Researcher: The target is a DUF4468 domain-containing protein from the Bacteroidota/Chlorobiota group: MKLNIILMPLFFTTLTFAQNSEQNWARVDFNYSGRMYVDLNSIQNVNDTLVSIWTMEENFPPLSIESVNGKIYKTKTYYIFNKSVMRYSLLEIIYFDEKDNVLNSFSYRRNTGSQEYQYNYPLIDNSIEAAILKKCFQFIEGAE

The starting antibody Fv, numbered sequentially along each chain, is: VH: QVQLLESGAELARPGASVKLSCKASGYSIRFKFTQWVRQRPGQGLEWIGAILPGFNDKRYSQKFKGKATLTADTSSSTASMQLSSLASEDSAVYYCARLTPRISYWGQGTSVTVSS VL: DIQMTQSPSSLSASLGGKVTITCKANQDISDKLAWYQHKPGKGPRLLIYYASKLASGISSRFSGSGSGRDYSFSISNLEPEDAATYYCLQFGSSPWTFGGGTKLEIK

Structure prediction before any mutation:
């Protein structure tokens, strides 16, 4: 699975779409079968260590996931990156069908008072997540 | 306080190489571009290239491909530019800079003189 | 690489006057243009970013305008310290490109 991340959510909430109304999707340069985009208007540089952003992945071929009824053509994900320790987490995931109907969504909350626990996944060199973060900093720096 | 401190003046012969350094203080260079700009005597500013060390993202003006090589060492907070195959037209003041659309910090400039 | 044509290459003006400098890009840069002031012995100073936005601490005597490929920069109420060389810088595409510069002399 492209997002082979095992998530242990503390709570499932109602469907949430916490993205601003004005979106600016830019292509992430990554060599794979799908297409990855970042919403440049959603970038939050929370401090010198944290960056968050909405992404959108177009799945080719569409995904089938046991917990989601229907074929997933698009996935929106809210990432938070800790660049001081090179780790990240997924805070929200929204799955869409071919006609942009929401099939399901998952909201995750980190149960940490410490940065050591907040970020479940390592940021691996040359991964799609590393490419997402790279695109964020290229934009912040004015080097699109 | 942000500061960019460049290495000292260089005197080189044609065909040689020099390596200029730029030590940044007051911020980490790992996820920020460091730019290089030169000014030849009586000429305007020329953008040479930029490096984003954390992703090994290097950008070069077409004119300087093959002439300039950008590197960085995040542990010492130092960006470097090597100029190769020096010729008299490479005599200039070379600046390192921290530039974004809104931010502009410049080193003091390093003079490079190429003479036989 | 985007080419920037800056005009004029030099000009001379009187105290209290107004000058206008232009930059033309060879493709659309979507307002991603900055204006810099450069004096001998000092590093360049950012005046205007995103074509029209005044940089922090910069006098409102400096202004910028334009869109697409065509951009203008003006200094009103000229003062002696405005004598400098002025550059546009496009950041709409990597690699970034300076204009050729405009040397301003104050009579």
């Amino acid at each position: 699975m492209k997002l082979n991340i095992i998530l242990m959510p503390l709570f499932f909430t109602t469907l949430t779409f916490a993205q601003n109304s004005e979106q600016n999707w830019a292509r992430v340069d990554f060599n794979y079968s799908g297409r990855m985009y970042v919403d440049l208007n959603s970038i939050q540089n929370v401090n010198d260590t944290l960056v968050s952003i909405w992404t959108m992945e177009e799945n080719f071929p569409p995904l089938s996931i046991e917990s989601v009824n229907g074929k997933i053509y698009k996935t929106k994900t809210y990432y938070i990156f800790n660049k001081s320790v090179m780790r990240y987490s997924l805070l929200e995931i929204i799955y869409f069908d071919e006609k942009d109907n929401v099939l399901n969504s998952f909201s995750y909350r980190r149960n940490t008072g410490s940065q050591e626990y907040q970020y479940n996944y390592p940021l691996i060199d040359n991964s799609i997540e590393a490419a997402i973060l790279k695109k964020c900093f290229q934009f912040i720096e004015g080097a699109e | 306080q942000v500061q960019l401190l460049e290495s000292g003046a260089e005197l080189a012969r044609p065909g040689a190489s020099v390596k200029l350094s730029c030590k940044a203080s007051g911020y980490s260079i790992r996820f920020k571009f460091t730019q290089w700009v030169r000014q030849r005597p009586g000429q305007g500013l020329e953008w040479i290239g930029a490096i984003l060390p954390g992703f090994n993202d290097k950008r070069y003006s077409q004119k300087f491909k093959g002439k300039a090589t950008l590197t960085a060492d995040t542990s010492s907070s130092t960006a470097s530019m090597q100029l190769s195959s020096l010729a008299s037209e490479d005599s200039a003041v070379y600046y390192c800079a921290r530039l974004t659309p809104r931010i502009s910090y410049w080193g003091q400039g390093t003079s490079v003189t190429v003479s036989s | 690489d985007i080419q920037m044509t800056q005009s004029p290459s030099s000009l001379s003006a009187s105290l209290g006057g107004k000058v206008t400098i232009t930059c033309k890009a060879n493709q659309d840069i979507s307002d991603k243009l900055a204006w810099y002031q450069h004096k001998p012995g000092k590093g360049p100073r950012l005046l205007i970013y995103y074509a029209s936005k005044l940089a922090s601490g910069i006098s409102s005597r400096f202004s910028g305008s334009g869109s697409g490929r065509d951009y203008s920069f003006s200094i009103s109420n000229l003062e002696p310290e405005d004598a400098a060389t002025y550059y546009c810088l496009q950041f709409g595409s990597s690699p970034w490109t300076f204009g050729g510069g405009t040397k301003l002399e104050i009579k």

Modeller: All structures here, and all gains or losses in binding, are computed rather than measured.

Researcher: Heavy-chain F33, in CDR-H1, lies against target E141 and A143, and its backbone hydrogen-bonds to E141. How does F33M alter the interaction?

Modeller: It leaves the predicted interaction about the same, so the parent stays. Methionine keeps those contacts, and heavy-chain L52 settles against target F137. A flexible nonpolar chain apparently substitutes for the ring.

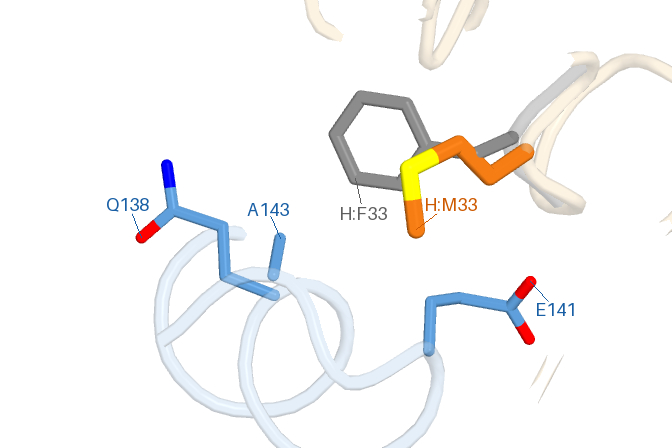
Heavy-chain F33M beside target Q138, E141 and A143, with the old side chain gray, the new one orange and target residues blue. Throughout, dashed lines are the polar contacts of just the one model drawn; the text follows the consensus of the predictions, so the two can differ.

Researcher: Heavy-chain F55, in CDR-H2, rests on target L133 and K134. Could F55D together with heavy-chain F33W boost binding?

Modeller: No, it likely reduces binding sharply, and no reliable complex emerges. Tryptophan may be too bulky, or aspartate may be unsuited to a nonpolar contact; this mutant cannot separate the two.

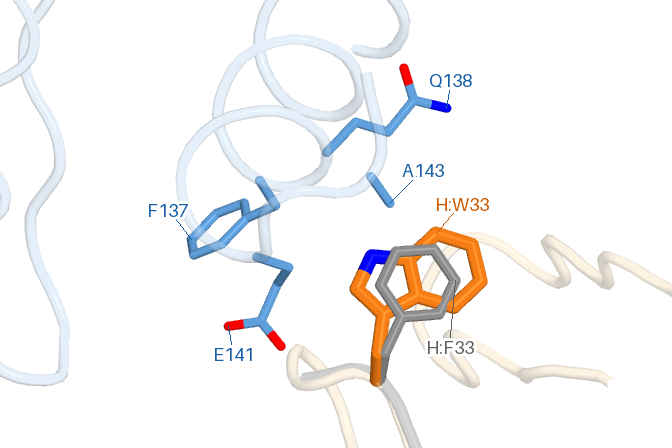
Heavy-chain F33W, laid onto the parent's pose, with target F137, Q138, E141 and A143.

Researcher: Would the antibody bind better or worse with only heavy-chain F55Q at that L133 and K134 contact?

Modeller: Far worse, the prediction says, with no dependable placement on the target. Polar glutamine probably cannot replace a ring covering the leucine and the lysine's hydrocarbon stem.

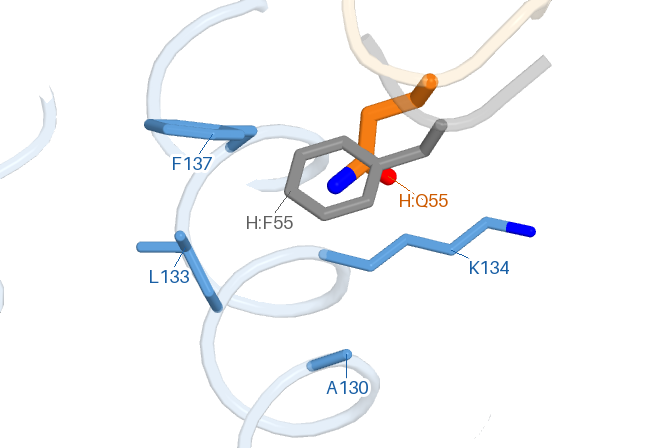
Heavy-chain F55Q with target A130, L133, K134 and F137.

Researcher: Heavy-chain L52, in CDR-H2, only grazes target F137. Might the L52F mutant be expected to bind more poorly?

Modeller: No, it should bind better, and it becomes the parent. The new ring packs against F137, plausibly filling space that leucine leaves open. Heavy-chain K32 also gains a salt bridge to target D48, and heavy-chain P101 reaches target E141, while heavy-chain D57 loses its contacts with target K134 and Q138.

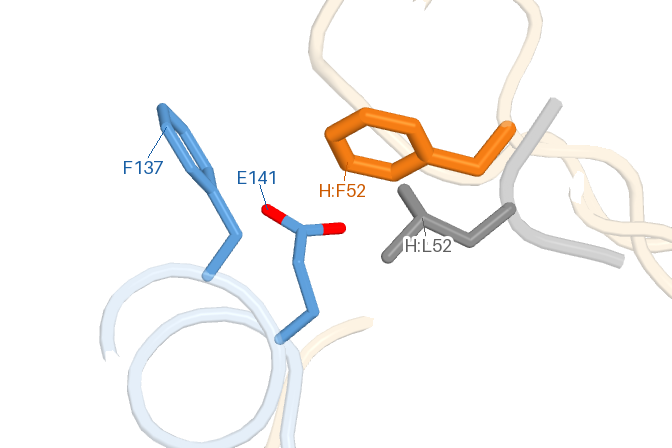
Heavy-chain L52F with target F137 and E141.

Researcher: Heavy-chain R98, in CDR-H3, forms a salt bridge with target E141. Light-chain W96, in CDR-L3, lies on target G142 and hydrogen-bonds to its backbone. What happens to affinity with R98H and W96Y together?

Modeller: Predicted affinity falls steeply, and the pose becomes uncertain. Histidine is shorter than arginine and mostly uncharged, so losing the salt bridge is a plausible cause, but the tyrosine could also contribute.

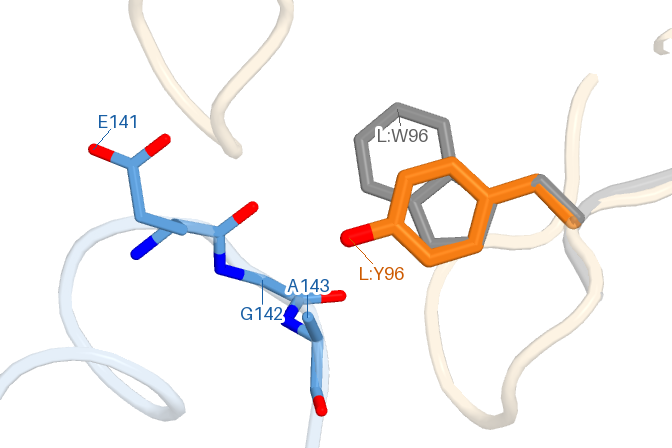
Light-chain W96Y, laid onto the parent's pose, with target E141, G142 and A143.

Researcher: Light-chain G92, in CDR-L3, makes only glancing contact with target E144. How does G92Y alter the interaction?

Modeller: The predicted interaction is greatly diminished, with no trustworthy pose. So faint a contact doesn't explain that. The loop may need glycine's flexibility or lack room for a ring.

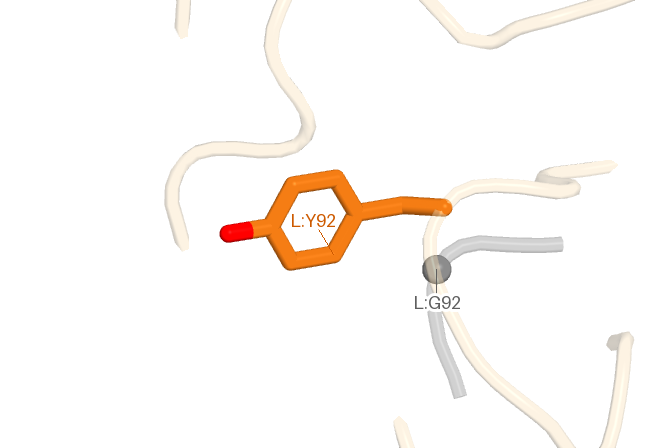
Light-chain G92Y, with no target residue close enough to be drawn.

Researcher: Heavy-chain K32, in CDR-H1, now pairs with target D48. Could K32R boost binding?

Modeller: No, binding likely stays level, and the parent keeps lysine. Arginine forms the same salt bridge, suggesting that either positive side chain serves.

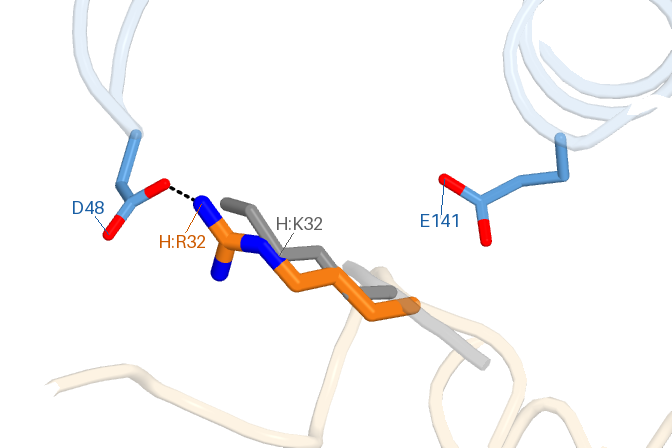
Heavy-chain K32R with target D48 and E141.

Researcher: Heavy-chain F33 still sits against target E141 and A143. Would binding be better or worse after F33Y?

Modeller: Worse, according to the prediction. Tyrosine retains the local contacts, but heavy-chain R59 loses its hydrogen bond to the target's A143 backbone, and heavy-chain P101 comes off E141. The added hydroxyl may nudge its neighbours out of place.

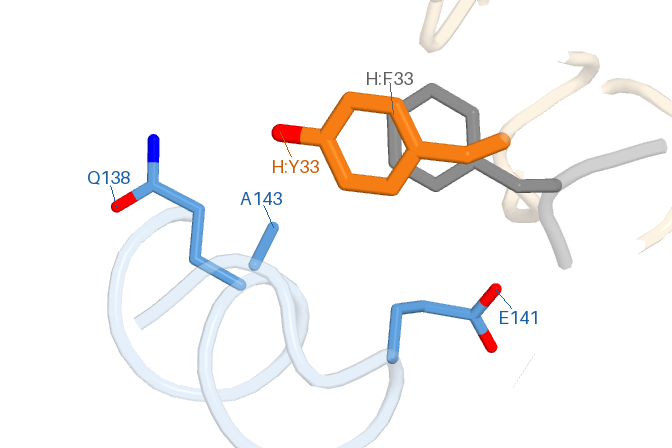
Heavy-chain F33Y with target Q138, E141 and A143.

Researcher: Heavy-chain F52 lies against target F137, while light-chain Y50, in CDR-L2, just brushes target F139. Might a mutant with F52I and Y50F be expected to bind more poorly?

Modeller: Yes, much poorer binding is expected, and no convincing complex forms. Branched isoleucine may fail to reproduce the ring's packing, though removing the light-chain hydroxyl could matter too.

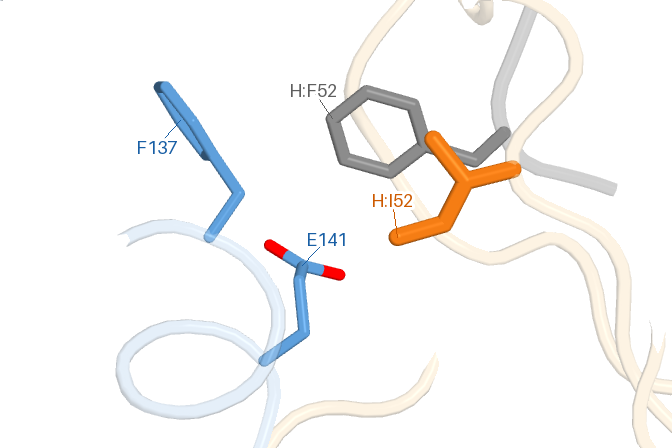
Heavy-chain F52I with target F137 and E141.

Researcher: What happens to affinity when that same heavy-chain ring on target F137 gets the single mutation F52Y?

Modeller: Computed affinity drops heavily, and the pose is unresolved. Only a hydroxyl is added, so the site may be too snug or too nonpolar for it.

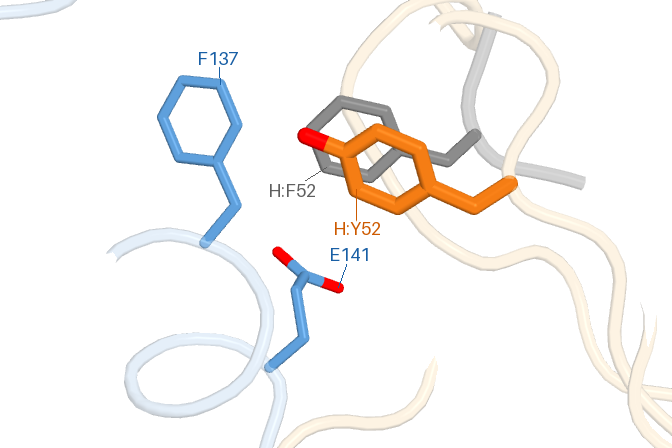
Heavy-chain F52Y with target F137 and E141.

Researcher: Back at the contact with target L133 and K134, how does heavy-chain F55H alter the interaction?

Modeller: The modelled interaction is severely weakened, with no credible pose. Histidine is aromatic but smaller and more polar than phenylalanine. Taken with glutamine, it suggests that this patch needs a sizeable hydrophobic partner.

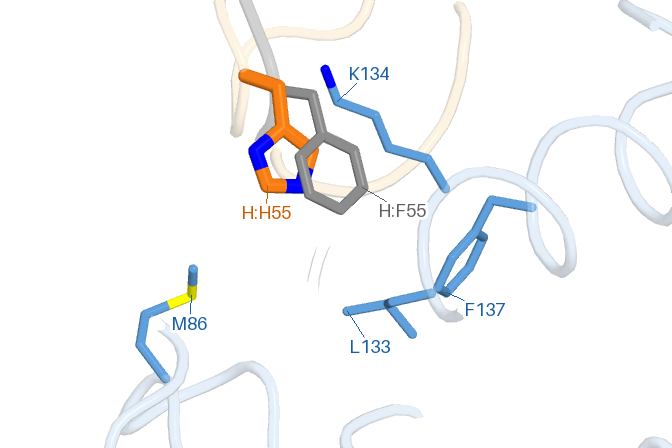
Heavy-chain F55H, laid onto the parent's pose, with target M86, L133, K134 and F137.

Researcher: Heavy-chain R30, in CDR-H1, now only skims target K83 and M86. Could R30T boost binding when combined with heavy-chain F33Y, next to target E141 and A143?

Modeller: No, it likely reduces binding, so the parent stands. Threonine makes no lasting contact, while tyrosine keeps those of F33. In the heavy chain, F55 reaches target A130 and D57 forms a salt bridge with target K134, but K32 loses target D48 and P101 loses E141. F33Y alone is also predicted to hurt, so threonine need not be the cause.

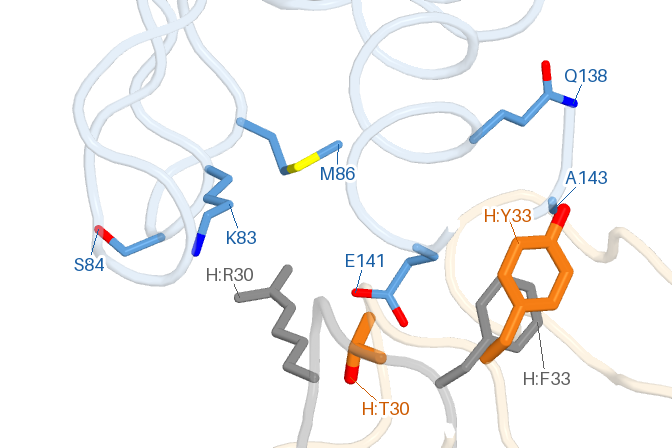
Heavy-chain F33Y and R30T with target K83, S84, M86, Q138, E141 and A143.

Researcher: Light-chain W96 still covers target G142 and hydrogen-bonds to its backbone. Would binding be better or worse after W96R?

Modeller: Better, as predicted, and this mutant becomes the parent. Arginine gives up the packing but hydrogen-bonds to the backbones of both E141 and G142. Its several donors probably suit the exposed carbonyls where the target's helix ends.

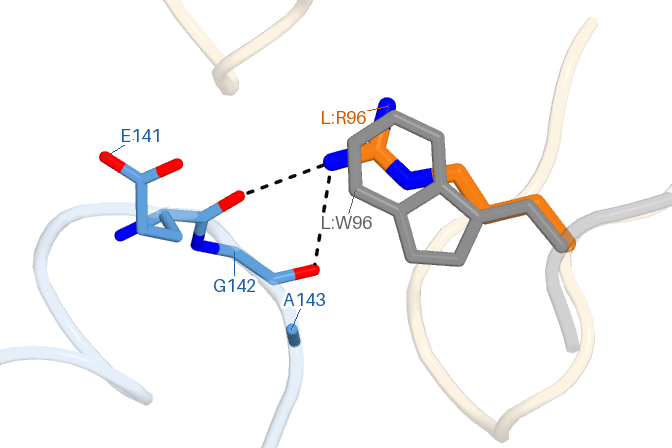
Light-chain W96R with target E141, G142 and A143.

Researcher: Light-chain S94 and P95, in CDR-L3, have no persistent target contact. Might the mutant with S94G and P95T be expected to bind more poorly?

Modeller: No, it should bind better, and both mutations are kept. G94 forms a backbone-to-backbone hydrogen bond with target E144, while T95 makes no stable contact. Adding glycine and removing proline may let the loop bend toward the target, but neither can be credited alone.

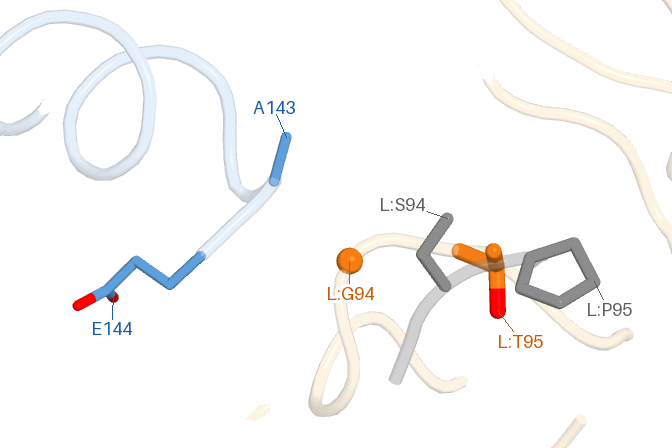
Light-chain S94G and P95T with target A143 and E144.

Researcher: Which design is best overall?

Modeller: The one carrying heavy-chain L52F and light-chain S94G, P95T and W96R. It is predicted to bind far better than the start, with moderate confidence in its interface: VH: QVQLLESGAELARPGASVKLSCKASGYSIRFKFTQWVRQRPGQGLEWIGAIFPGFNDKRYSQKFKGKATLTADTSSSTASMQLSSLASEDSAVYYCARLTPRISYWGQGTSVTVSS VL: DIQMTQSPSSLSASLGGKVTITCKANQDISDKLAWYQHKPGKGPRLLIYYASKLASGISSRFSGSGSGRDYSFSISNLEPEDAATYYCLQFGSGTRTFGGGTKLEIK

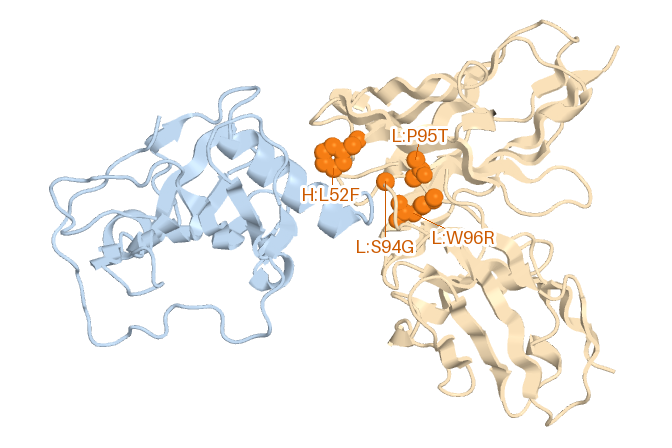
The final complex, with the target pale blue, the binder pale orange and side chains that differ from the start as orange spheres.

Researcher: What does this target want from a binder?

Modeller: The predictions favor hydrophobic rings along its helix: heavy-chain F55 on target L133 and K134, and heavy-chain F31 and F52 on target F137. Heavy-chain position 33, against target E141 and A143, takes phenylalanine or methionine.

They also favor positive partners for its acidic residues: heavy-chain R98 for E141, heavy-chain lysine or arginine at 32 for D48, and light-chain K32 for E144. The backbone from target E141 to E144 offers hydrogen bonds, met by heavy-chain F33 and R59 and light-chain R96 and G94.

They disfavor tyrosine at heavy-chain 33 or 52, polar replacements at heavy-chain 55, and tyrosine in place of light-chain G92.